Side-chain requirements of an antibody Fv directed at an AraC family ligand-binding domain

The site on this target, an AraC family ligand binding domain-containing protein from Alphaproteobacteria, posed a mixed chemical problem. Aliphatic and aromatic side chains lay among acidic and basic ones, and exposed backbone ran along strands and a C-terminal tail. A binder had to cover the nonpolar surface while satisfying the polar groups beside it. All structures and binding effects described here were computed, and none was measured.

Target sequence: MSAIRRVRSSERVFSQIGGPPGTITVSRDVSTKESQSFGVSVGLFENCDMEWTVLYDEYMYILEGTLSLETREGTFDLEPGDGIWLPDGTWMVYRAEFARAVIVVEPVNWREIHGYE

Starting Fv: VH: QVQLQQSGPGLVKPSQTLSLTCGISGDSVDSFIHAWNWLRQSPSRGLEWLGRTYYFSEWRNDYAVSMKSRITINPDTSRNQFSLQLNSVTPEDTAVYYCARSPGGQFESTLSTFSVWGRGTLVTVSS VL: QSVLTQPPSASGTPGQRVTISCSGSSSNSGYNNVNWYQQVPGKPPKLLIYYNDDRRSGVSDRFSGSKSGTSASLAISGLQSEDEADYYCEAWDISTNSAVFGGGTKLTVL

Computed backbone of the complex, before any changes:
């Protein structure tokens, strides 16, 4: 069994993790099934206005569209090619008409750690 | 390791108030990342979610629409517990009642994952 | 009258694969992810699968979940006698702002 796994963009299946209003959906390229450290997803943000406090360290890289993050340190408007570091415990509001992003989180098993499973 | 310990009377007369308490060990009732739920189960109605309480900036409650007129769920931070009060009970309220922990906040709480459960309390409503 | 519809029973022999269906609507299983619980008589429900297809830590890989549209399925491969239990699906319903459950499926291992 190969440890290396390519994910084709056409194979991704997106599941909802946020909304209403709008939706935030993700396809997990690297999950607890593959990794003991970090996780990687592609996220779609559609007409969303969503408050969240991350329970993990997060890095986001914008592939398409624009994503606005309101935080206690100010509001960050992100365009394609921009990245943002969000340390564990950061409160924010995600706002977008449409955005596609790579999302990296650590630790990948944060739901187990915080009793969400 | 989180555990939920239920207490309360197993027999309640019709028209009176059903009162149950769920004690929490290994976590805090005011944790902003969890919500504290009551559910029940009977042969005729199956599993039913009754409502929840949780702290997110302030204390919040969500109640099942069918129960809103009769139900109250309250936290007690000093005793690290939360309670269920159901007014004006009838024999149709006879069920095993469970408390359970789920994700809290505004995001994951709509996914309603009940990962930790109390052992259940049979409450019979009869004369 | 369960909001989510499950068959009331299912059966199989040891080693077989069994599936249990769960059908909902656009405001619950069609909008939100589906969770699955196992219940042995006399015990509270136990979470097996969440987010449609994620196994809780410690749950055997013989259990798997899937969802398509408003319908979800729990599959149990390599059926064993200890799998005999009631199985419930559950999802959040955004129209009523509440958790809703299926009526349960009693699985018998012959």
């Amino acid at each position: 069994m190969s440890a290396i796994r390519r994910v084709r963009s056409s194979e991704r299946v997106f599941s909802q993790i946020g909304g209403p209003p709008g939706t935030i959906t993700v396809s997990r390229d690297v999950s607890t099934k593959e990794s003991q450290s970090f996780g990687v997803s592609v996220g779609l943000f559609e007409n969303c206005d969503m408050e969240w406090t991350v329970l993990y360290d997060e890095y986001m890289y914008i592939l398409e569209g624009t994503l606005s993050l309101e935080t206690r340190e100010g509001t960050f408007d992100l365009e394609p090619g921009d990245g943002i570091w969000l340390p564990d415990g950061t409160w924010m509001v995600y706002r977008a008409e449409f955005a596609r992003a790579v999302i990296v989180v650590e630790p990948v098993n944060w739901r187990e750690i915080h009793g969400y499973e | 390791q989180v555990q939920l310990q239920q207490s309360g009377p197993g027999l309640v007369k019709p028209s009176q108030t059903l009162s149950l308490t769920c004690g929490i060990s290994g976590d805090s009732v005011d944790s902003f990342i969890h919500a504290w739920n009551w559910l029940r189960q009977s042969p005729s109605r199956g599993l039913e979610w009754l409502g929840r309480t949780y702290y997110f900036s302030e204390w919040r409650n969500d109640y099942a629409v069918s129960m809103k007129s009769r139900i109250t769920i309250n936290p007690d931070t000093s005793r690290n517990q939360f309670s269920l009060q159901l007014n004006s009970v009838t024999p149709e309220d006879t069920a095993v009642y469970y408390c359970a922990r789920s994700p809290g906040g505004q995001f994951e709480s709509t996914l309603s994952t009940f990962s930790v459960w109390g052992r259940g309390t049979l409450v019979t409503v009869s004369s | 009258q369960s909001v989510l519809t499950q068959p009331p029973s299912a059966s199989g022999t040891p080693g077989q694969r069994v599936t249990i269906s769960c059908s909902g609507s656009s405001s619950n299983s069609g909008y939100n992810n589906v969770n699955w619980y196992q219940q042995v008589p006399g015990k509270p429900p136990k979470l097996l699968i969440y987010y449609n297809d994620d196994r809780r830590s410690g749950v055997s890989d013989r259990f798997s979940g899937s969802k398509s549209g408003t319908s979800a399925s729990l599959a149990i491969s390599g059926l064993q006698s200890e799998d005999e239990a009631d199985y419930y699906c559950e999802a959040w319903d955004i129209s009523t702002n509440s958790a809703v459950f299926g009526g349960g499926t009693k699985l018998t291992v012959l």

Binder residues carry the prefix HC (heavy chain) or LC (light chain), and unprefixed residues belong to the target. Numbering is sequential along each chain and follows no antibody convention. Each mutant was built on and compared with the baseline, the best design up to that point.

(1) The first mutant combined HC Pro103 to Phe, LC Asn33 to Asp and LC Ile94 to Thr. The proline, in CDR-H3, had rested against Tyr116, the asparagine had hydrogen-bonded to the Gln16 backbone, and the isoleucine had grazed Pro20. Relative to the baseline, the edits greatly weakened the predicted association. No reliable bound structure emerged, so crowding near Tyr116 and loss of the asparagine's donor group remained only candidate explanations.

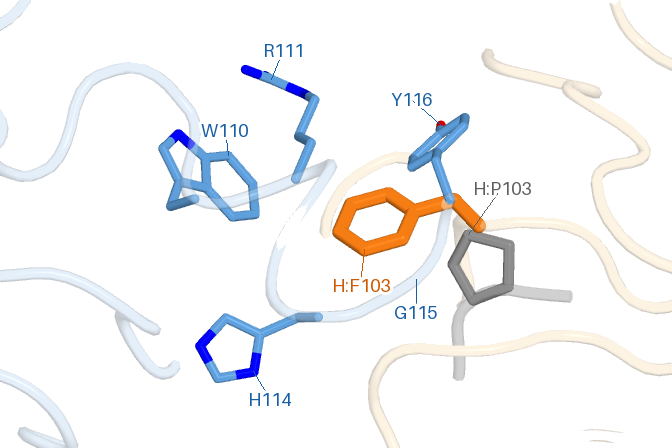
HC Pro103 to Phe near Trp110, Arg111 and Tyr116, with the old side chain in gray, the new in orange and target residues in blue. These views use one predicted model apiece and draw its polar contacts as dashes; only those that persist from model to model count as bonds in the text.

(2) HC Arg101 to Asn and HC Thr113 to Val were paired with LC Asp54 to Gly. The HC residues had lightly touched the tail, Gly115 to Glu117, whereas the aspartate, in CDR-L2, had formed salt bridges with Arg28 and Lys33. Introducing the edits sharply decreased the computed affinity. The complex could not be modelled with confidence. Removing the carboxylate was a plausible cause, though it was not tested alone.

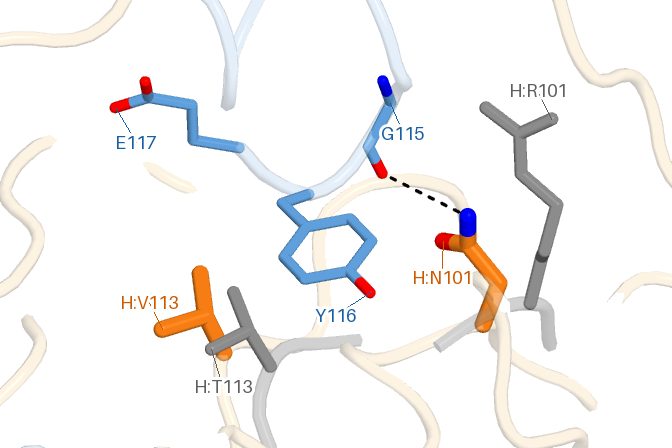
HC Thr113 to Val and HC Arg101 to Asn beside Gly115, Tyr116 and Glu117.

(3) HC Ser115 to Tyr replaced a CDR-H3 residue that had hydrogen-bonded to the Gly115 backbone and lain against Glu117. Predicted binding deteriorated severely, and the binder's placement became uncertain. A phenolic ring probably could neither fit the serine's space nor reproduce its short-reaching bond.

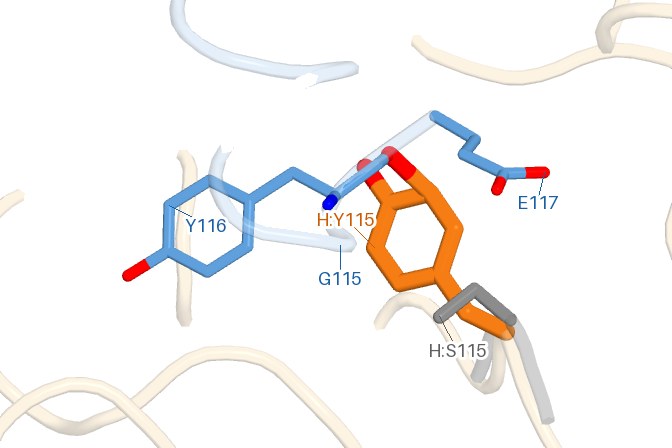
HC Ser115 to Tyr with Gly115, Tyr116 and Glu117.

(4) HC Leu111 to Gln, HC Thr113 to Asn and LC Tyr31 to Ile were made together. The leucine had lacked a steady partner, and the threonine had brushed Tyr116 and Glu117. The tyrosine, in CDR-L1, had covered Gln16, Gly19 and Pro20 and bonded to the Gly22 backbone. This mutant was predicted to be better able to bind, and it became the baseline. HC Gln111 and HC Asn113 hydrogen-bonded to the backbones of Gln16 and Tyr116, respectively, while LC Ile31 made no lasting contact. LC Asp53 also engaged Arg28 and Lys33, and LC Ile94 reached Gln16. The added polar contacts may have outweighed the lost ring, although no single edit could be credited.

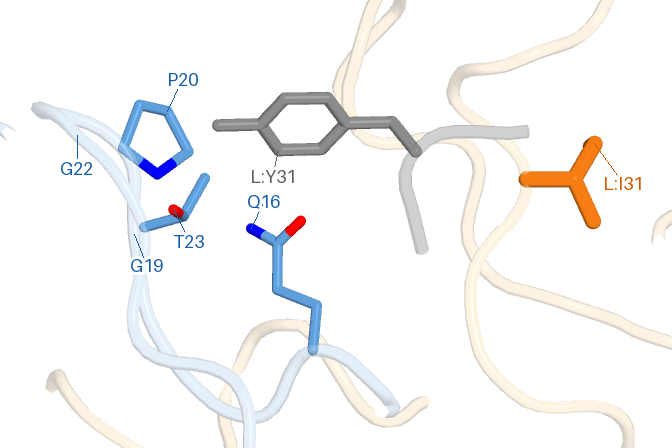
LC Tyr31 to Ile beside Gln16, Gly19, Pro20 and Gly22.

(5) The next mutant carried HC Gln111 to Gly, LC Asn52 to Lys and LC Ser57 to Gln. The glutamine had held the Gln16 backbone, the asparagine had skimmed Ser15, and the serine had bonded to Glu112 and, through its own backbone, to Glu117. Interaction with the target was predicted to be strongly disfavoured, and no dependable complex was obtained. Lost hydrogen bonds, or a positive charge brought near the target's basic residues, may have contributed.

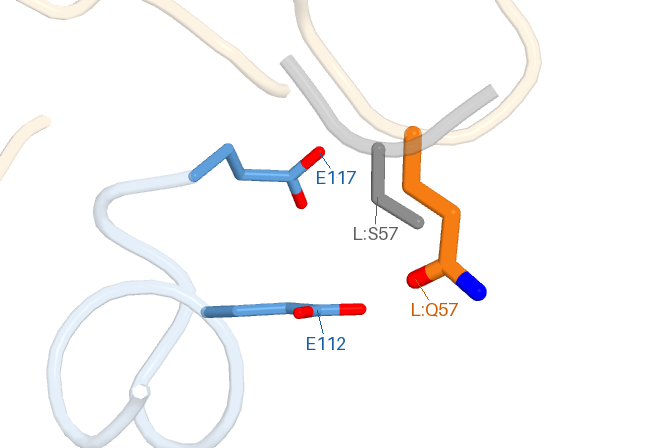
LC Ser57 to Gln with Glu112 and Glu117.

(6) HC Glu108 to Phe was combined with HC Ser115 to Arg and LC Asp54 to Glu. The glutamate had lain among Trp52, Trp110 and Tyr116 while pairing with Arg111. The serine had held Gly115 and Glu117, and the aspartate Arg28 and Lys33. Computed affinity sank far below the baseline. HC Phe108 kept the aromatic neighbours and added Ile17, but could not pair with Arg111. HC Arg115 gave up the Gly115 bond and formed a salt bridge with Glu117, while LC Glu54 kept Arg28 and exchanged Lys33 for Thr32. HC His34 also released His114 and Tyr116. The new contacts apparently did not compensate for the disrupted polar network.

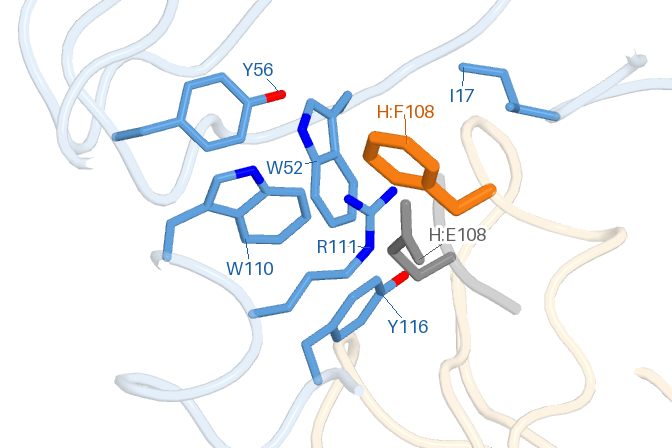
HC Glu108 to Phe among Ile17, Trp52, Trp110, Arg111 and Tyr116.

(7) HC Phe56 to Tyr added a hydroxyl to a CDR-H2 ring that had leaned on Glu51. The edit did not appreciably alter the predicted association, and it was not kept. The tyrosine retained that contact and gained a hydrogen bond to the Glu51 backbone, which perhaps only repaid the cost of displacing water.

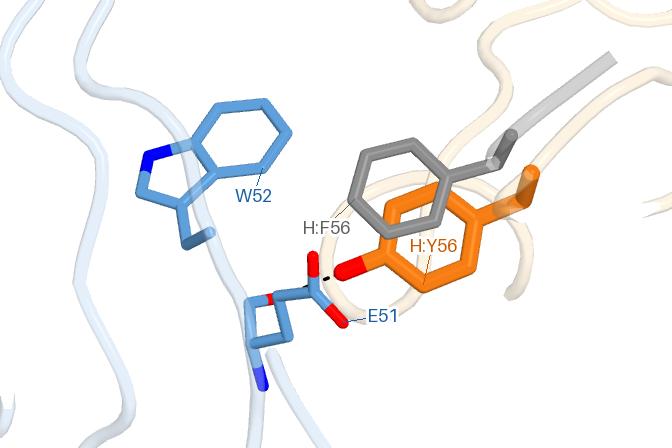
HC Phe56 to Tyr beside Glu51 and Trp52.

(8) LC Tyr51 to Phe removed the hydroxyl from a CDR-L2 ring that had sat against Ile17 and Arg28. Introducing this edit increased the predicted affinity, and the mutant became the baseline. The phenylalanine preserved those contacts and also met Ser15. The hydroxyl had made no evident hydrogen bond to the target, so its removal probably spared a desolvation cost or let the ring settle more closely.

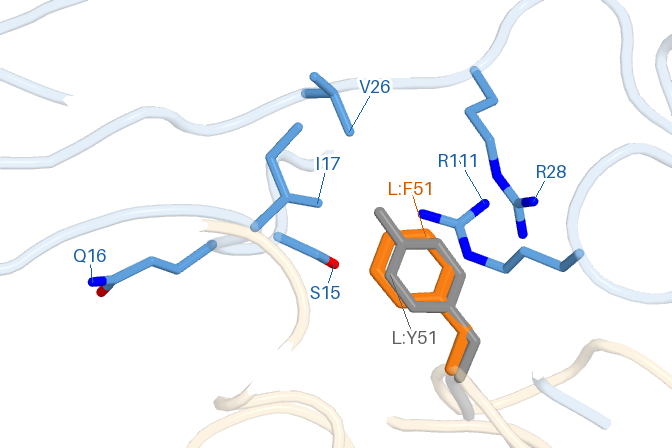
LC Tyr51 to Phe near Ser15, Ile17 and Arg28.

(9) HC Gln106 to Ile changed a CDR-H3 residue that had lain along Met50 and Glu51 and hydrogen-bonded to the backbone of the latter. Modelled binding deteriorated. The isoleucine made only glancing contact with either residue, which suggested that this strand suited a longer side chain with a polar tip.

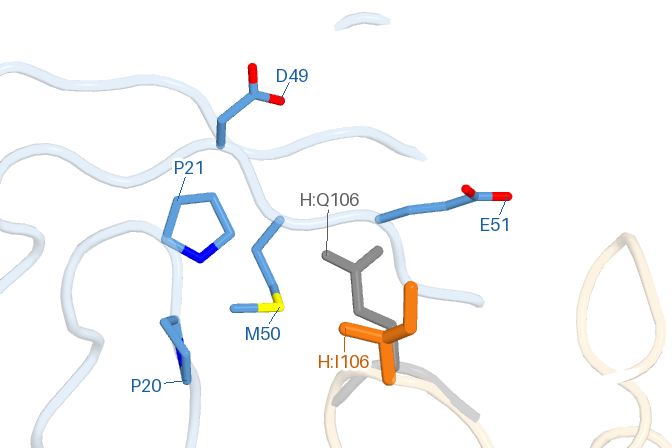
HC Gln106 to Ile beside Met50 and Glu51.

(10) HC Arg101 to Val, HC Asn113 to Thr and LC Asp54 to Leu were introduced together. In the baseline, the arginine and asparagine had bonded to the backbones of Gly115 and Tyr116, respectively, and the aspartate had paired with Arg28 and Lys33. The mutant was predicted to be less able to bind. HC Thr113 maintained the Tyr116 bond, but HC Val101 lost its hold on the target and LC Leu54 merely rested on Arg28. Smaller contacts shifted elsewhere. The valine and leucine were the likelier causes, although their effects could not be separated.

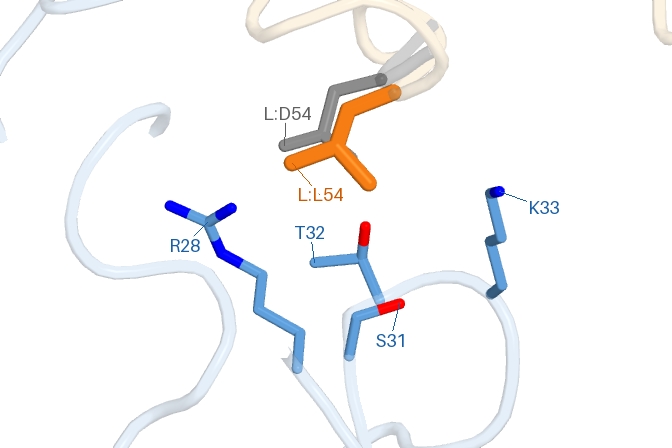
LC Asp54 to Leu near Arg28 and Lys33.

(11) LC Asp53 to Ser removed a carboxylate that had lain against Lys33 in a salt bridge. The computed interaction was essentially unaffected, and the baseline was retained. The serine hydrogen-bonded to Lys33, while HC Gln106 lost its packing against Glu51. A neutral partner seemed sufficient here, possibly because LC Asp54 still supplied a negative charge.

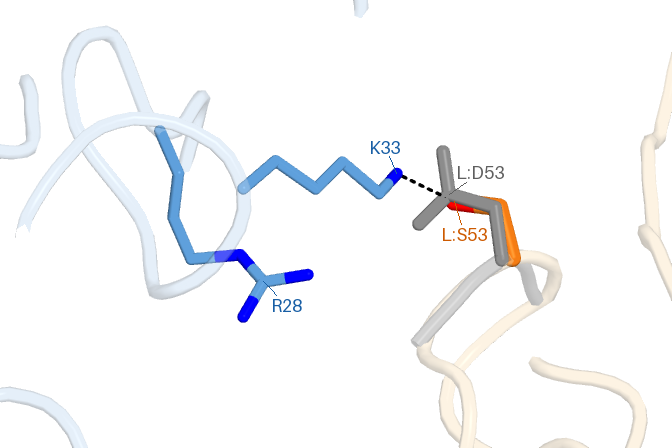
LC Asp53 to Ser with Arg28 and Lys33.

(12) HC Pro103 to Leu and HC Ser115 to Asn accompanied LC Arg55 to Tyr. The proline had contacted Tyr116, the serine had held Gly115 and Glu117, and the arginine had just reached Glu117. Predicted affinity fell far below the baseline. HC Leu103 still met Tyr116, HC Asn115 bonded to the Gly115 and Tyr116 backbones, and LC Tyr55 lay on Lys33. However, HC Ile33 lost its backbone bond to Tyr116, and HC His34 left His114 and Tyr116 for Gly115. The larger HC side chains may have displaced the tail from CDR-H1.

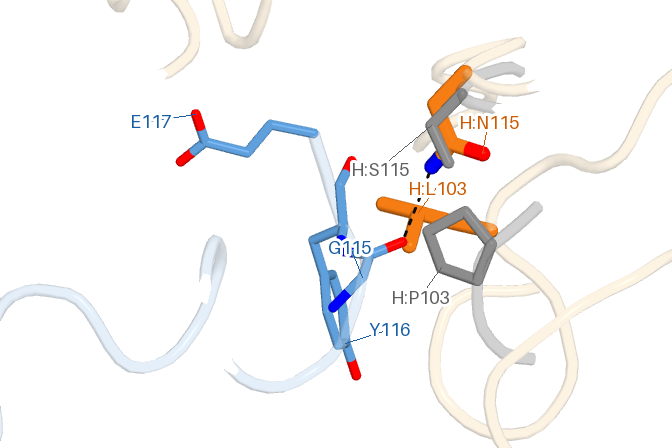
HC Ser115 to Asn and HC Pro103 to Leu around Gly115, Tyr116 and Glu117.

(13) Another mutant joined HC Phe56 to Asn, HC Pro103 to Val and LC Ser57 to Tyr. The old residues had contacted Glu51, Tyr116, and Glu112 with Glu117, respectively. The edits greatly weakened the modelled association. HC Asn56 scarcely reached Glu51, HC Val103 stayed on Tyr116, and LC Tyr57 touched Glu112 without the serine's hydrogen bonds. HC Ser109 gained bonds to the Ile17 and Gly19 backbones, but CDR-H1 lost the same tail contacts as in the preceding mutant. Both lacked the proline, which hinted that it helped to seat the tail.

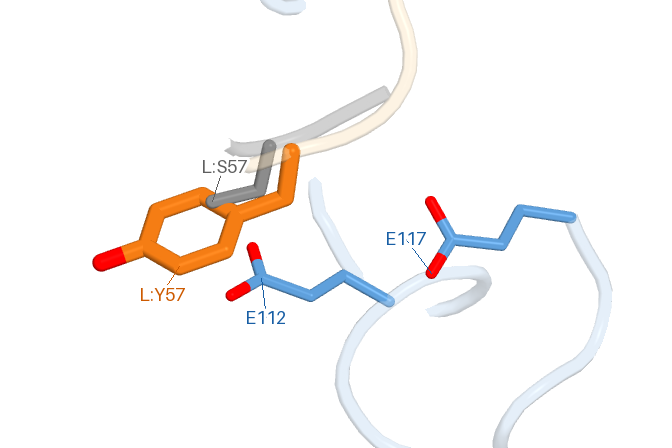
LC Ser57 to Tyr with Glu112 and Glu117.

(14) HC Ser115 to Phe again replaced the serine that had held the Gly115 backbone and touched Glu117. Introducing it sharply decreased the predicted affinity. The ring lay against Tyr116 and Glu117 without the Gly115 bond. Although HC Thr110 gained a bond to Ile17, HC Glu108 lost its packing on Trp110 and Tyr116, and HC Gln106 its packing on Glu51. As with tyrosine, bulk here probably disturbed the fit of CDR-H3.

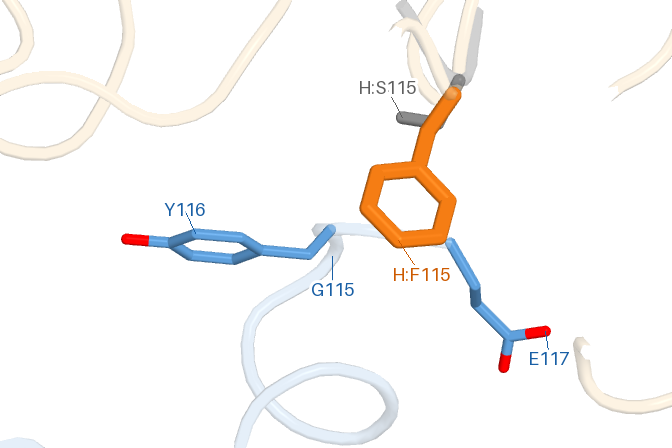
HC Ser115 to Phe with Gly115, Tyr116 and Glu117.

The best design was mutant 8, carrying HC Leu111 to Gln, HC Thr113 to Asn, LC Tyr31 to Ile and LC Tyr51 to Phe. It was predicted to bind far better than the starting Fv, with a confidently modelled interface.

Final Fv: VH: QVQLQQSGPGLVKPSQTLSLTCGISGDSVDSFIHAWNWLRQSPSRGLEWLGRTYYFSEWRNDYAVSMKSRITINPDTSRNQFSLQLNSVTPEDTAVYYCARSPGGQFESTQSNFSVWGRGTLVTVSS VL: QSVLTQPPSASGTPGQRVTISCSGSSSNSGINNVNWYQQVPGKPPKLLIYFNDDRRSGVSDRFSGSKSGTSASLAISGLQSEDEADYYCEAWDISTNSAVFGGGTKLTVL

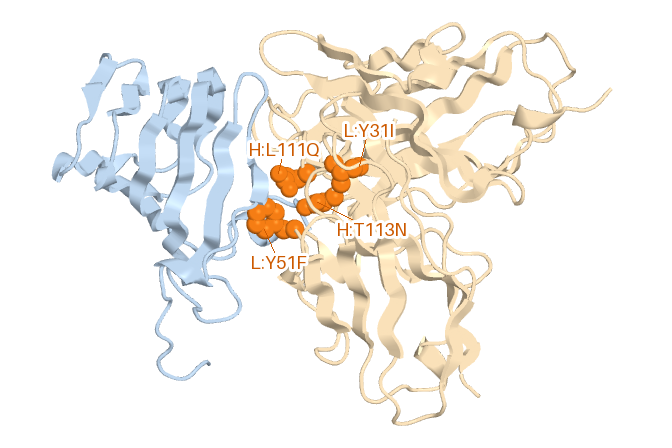
The whole final complex, with the target in pale blue, the binder in pale orange and side chains differing from the start as orange spheres.

Overall, the predictions favoured a close, largely polar grip on the target's tail. HC Ile33, HC His34, HC Arg101, HC Asn113 and HC Ser115 bonded to its backbone, while LC Tyr50, LC Arg56 and LC Ser57 held Glu117. The clearest preference was for a small hydrogen-bonding residue at HC 115. Elsewhere, the models favoured a long polar side chain at HC 106 and a ring without a hydroxyl at LC 51, whose partner Ile17 was also covered by the never-varied HC Phe107. HC 56 accepted Phe or Tyr, and LC 53 Asp or Ser.

Combined edits gave weaker support for keeping HC Pro103, LC Ser57 and the carboxylates of HC Glu108 and LC Asp54, which faced the target's basic residues. The changes to avoid, on these predictions, were added bulk beside the tail and nonpolar replacements for side chains that held target backbone or formed salt bridges.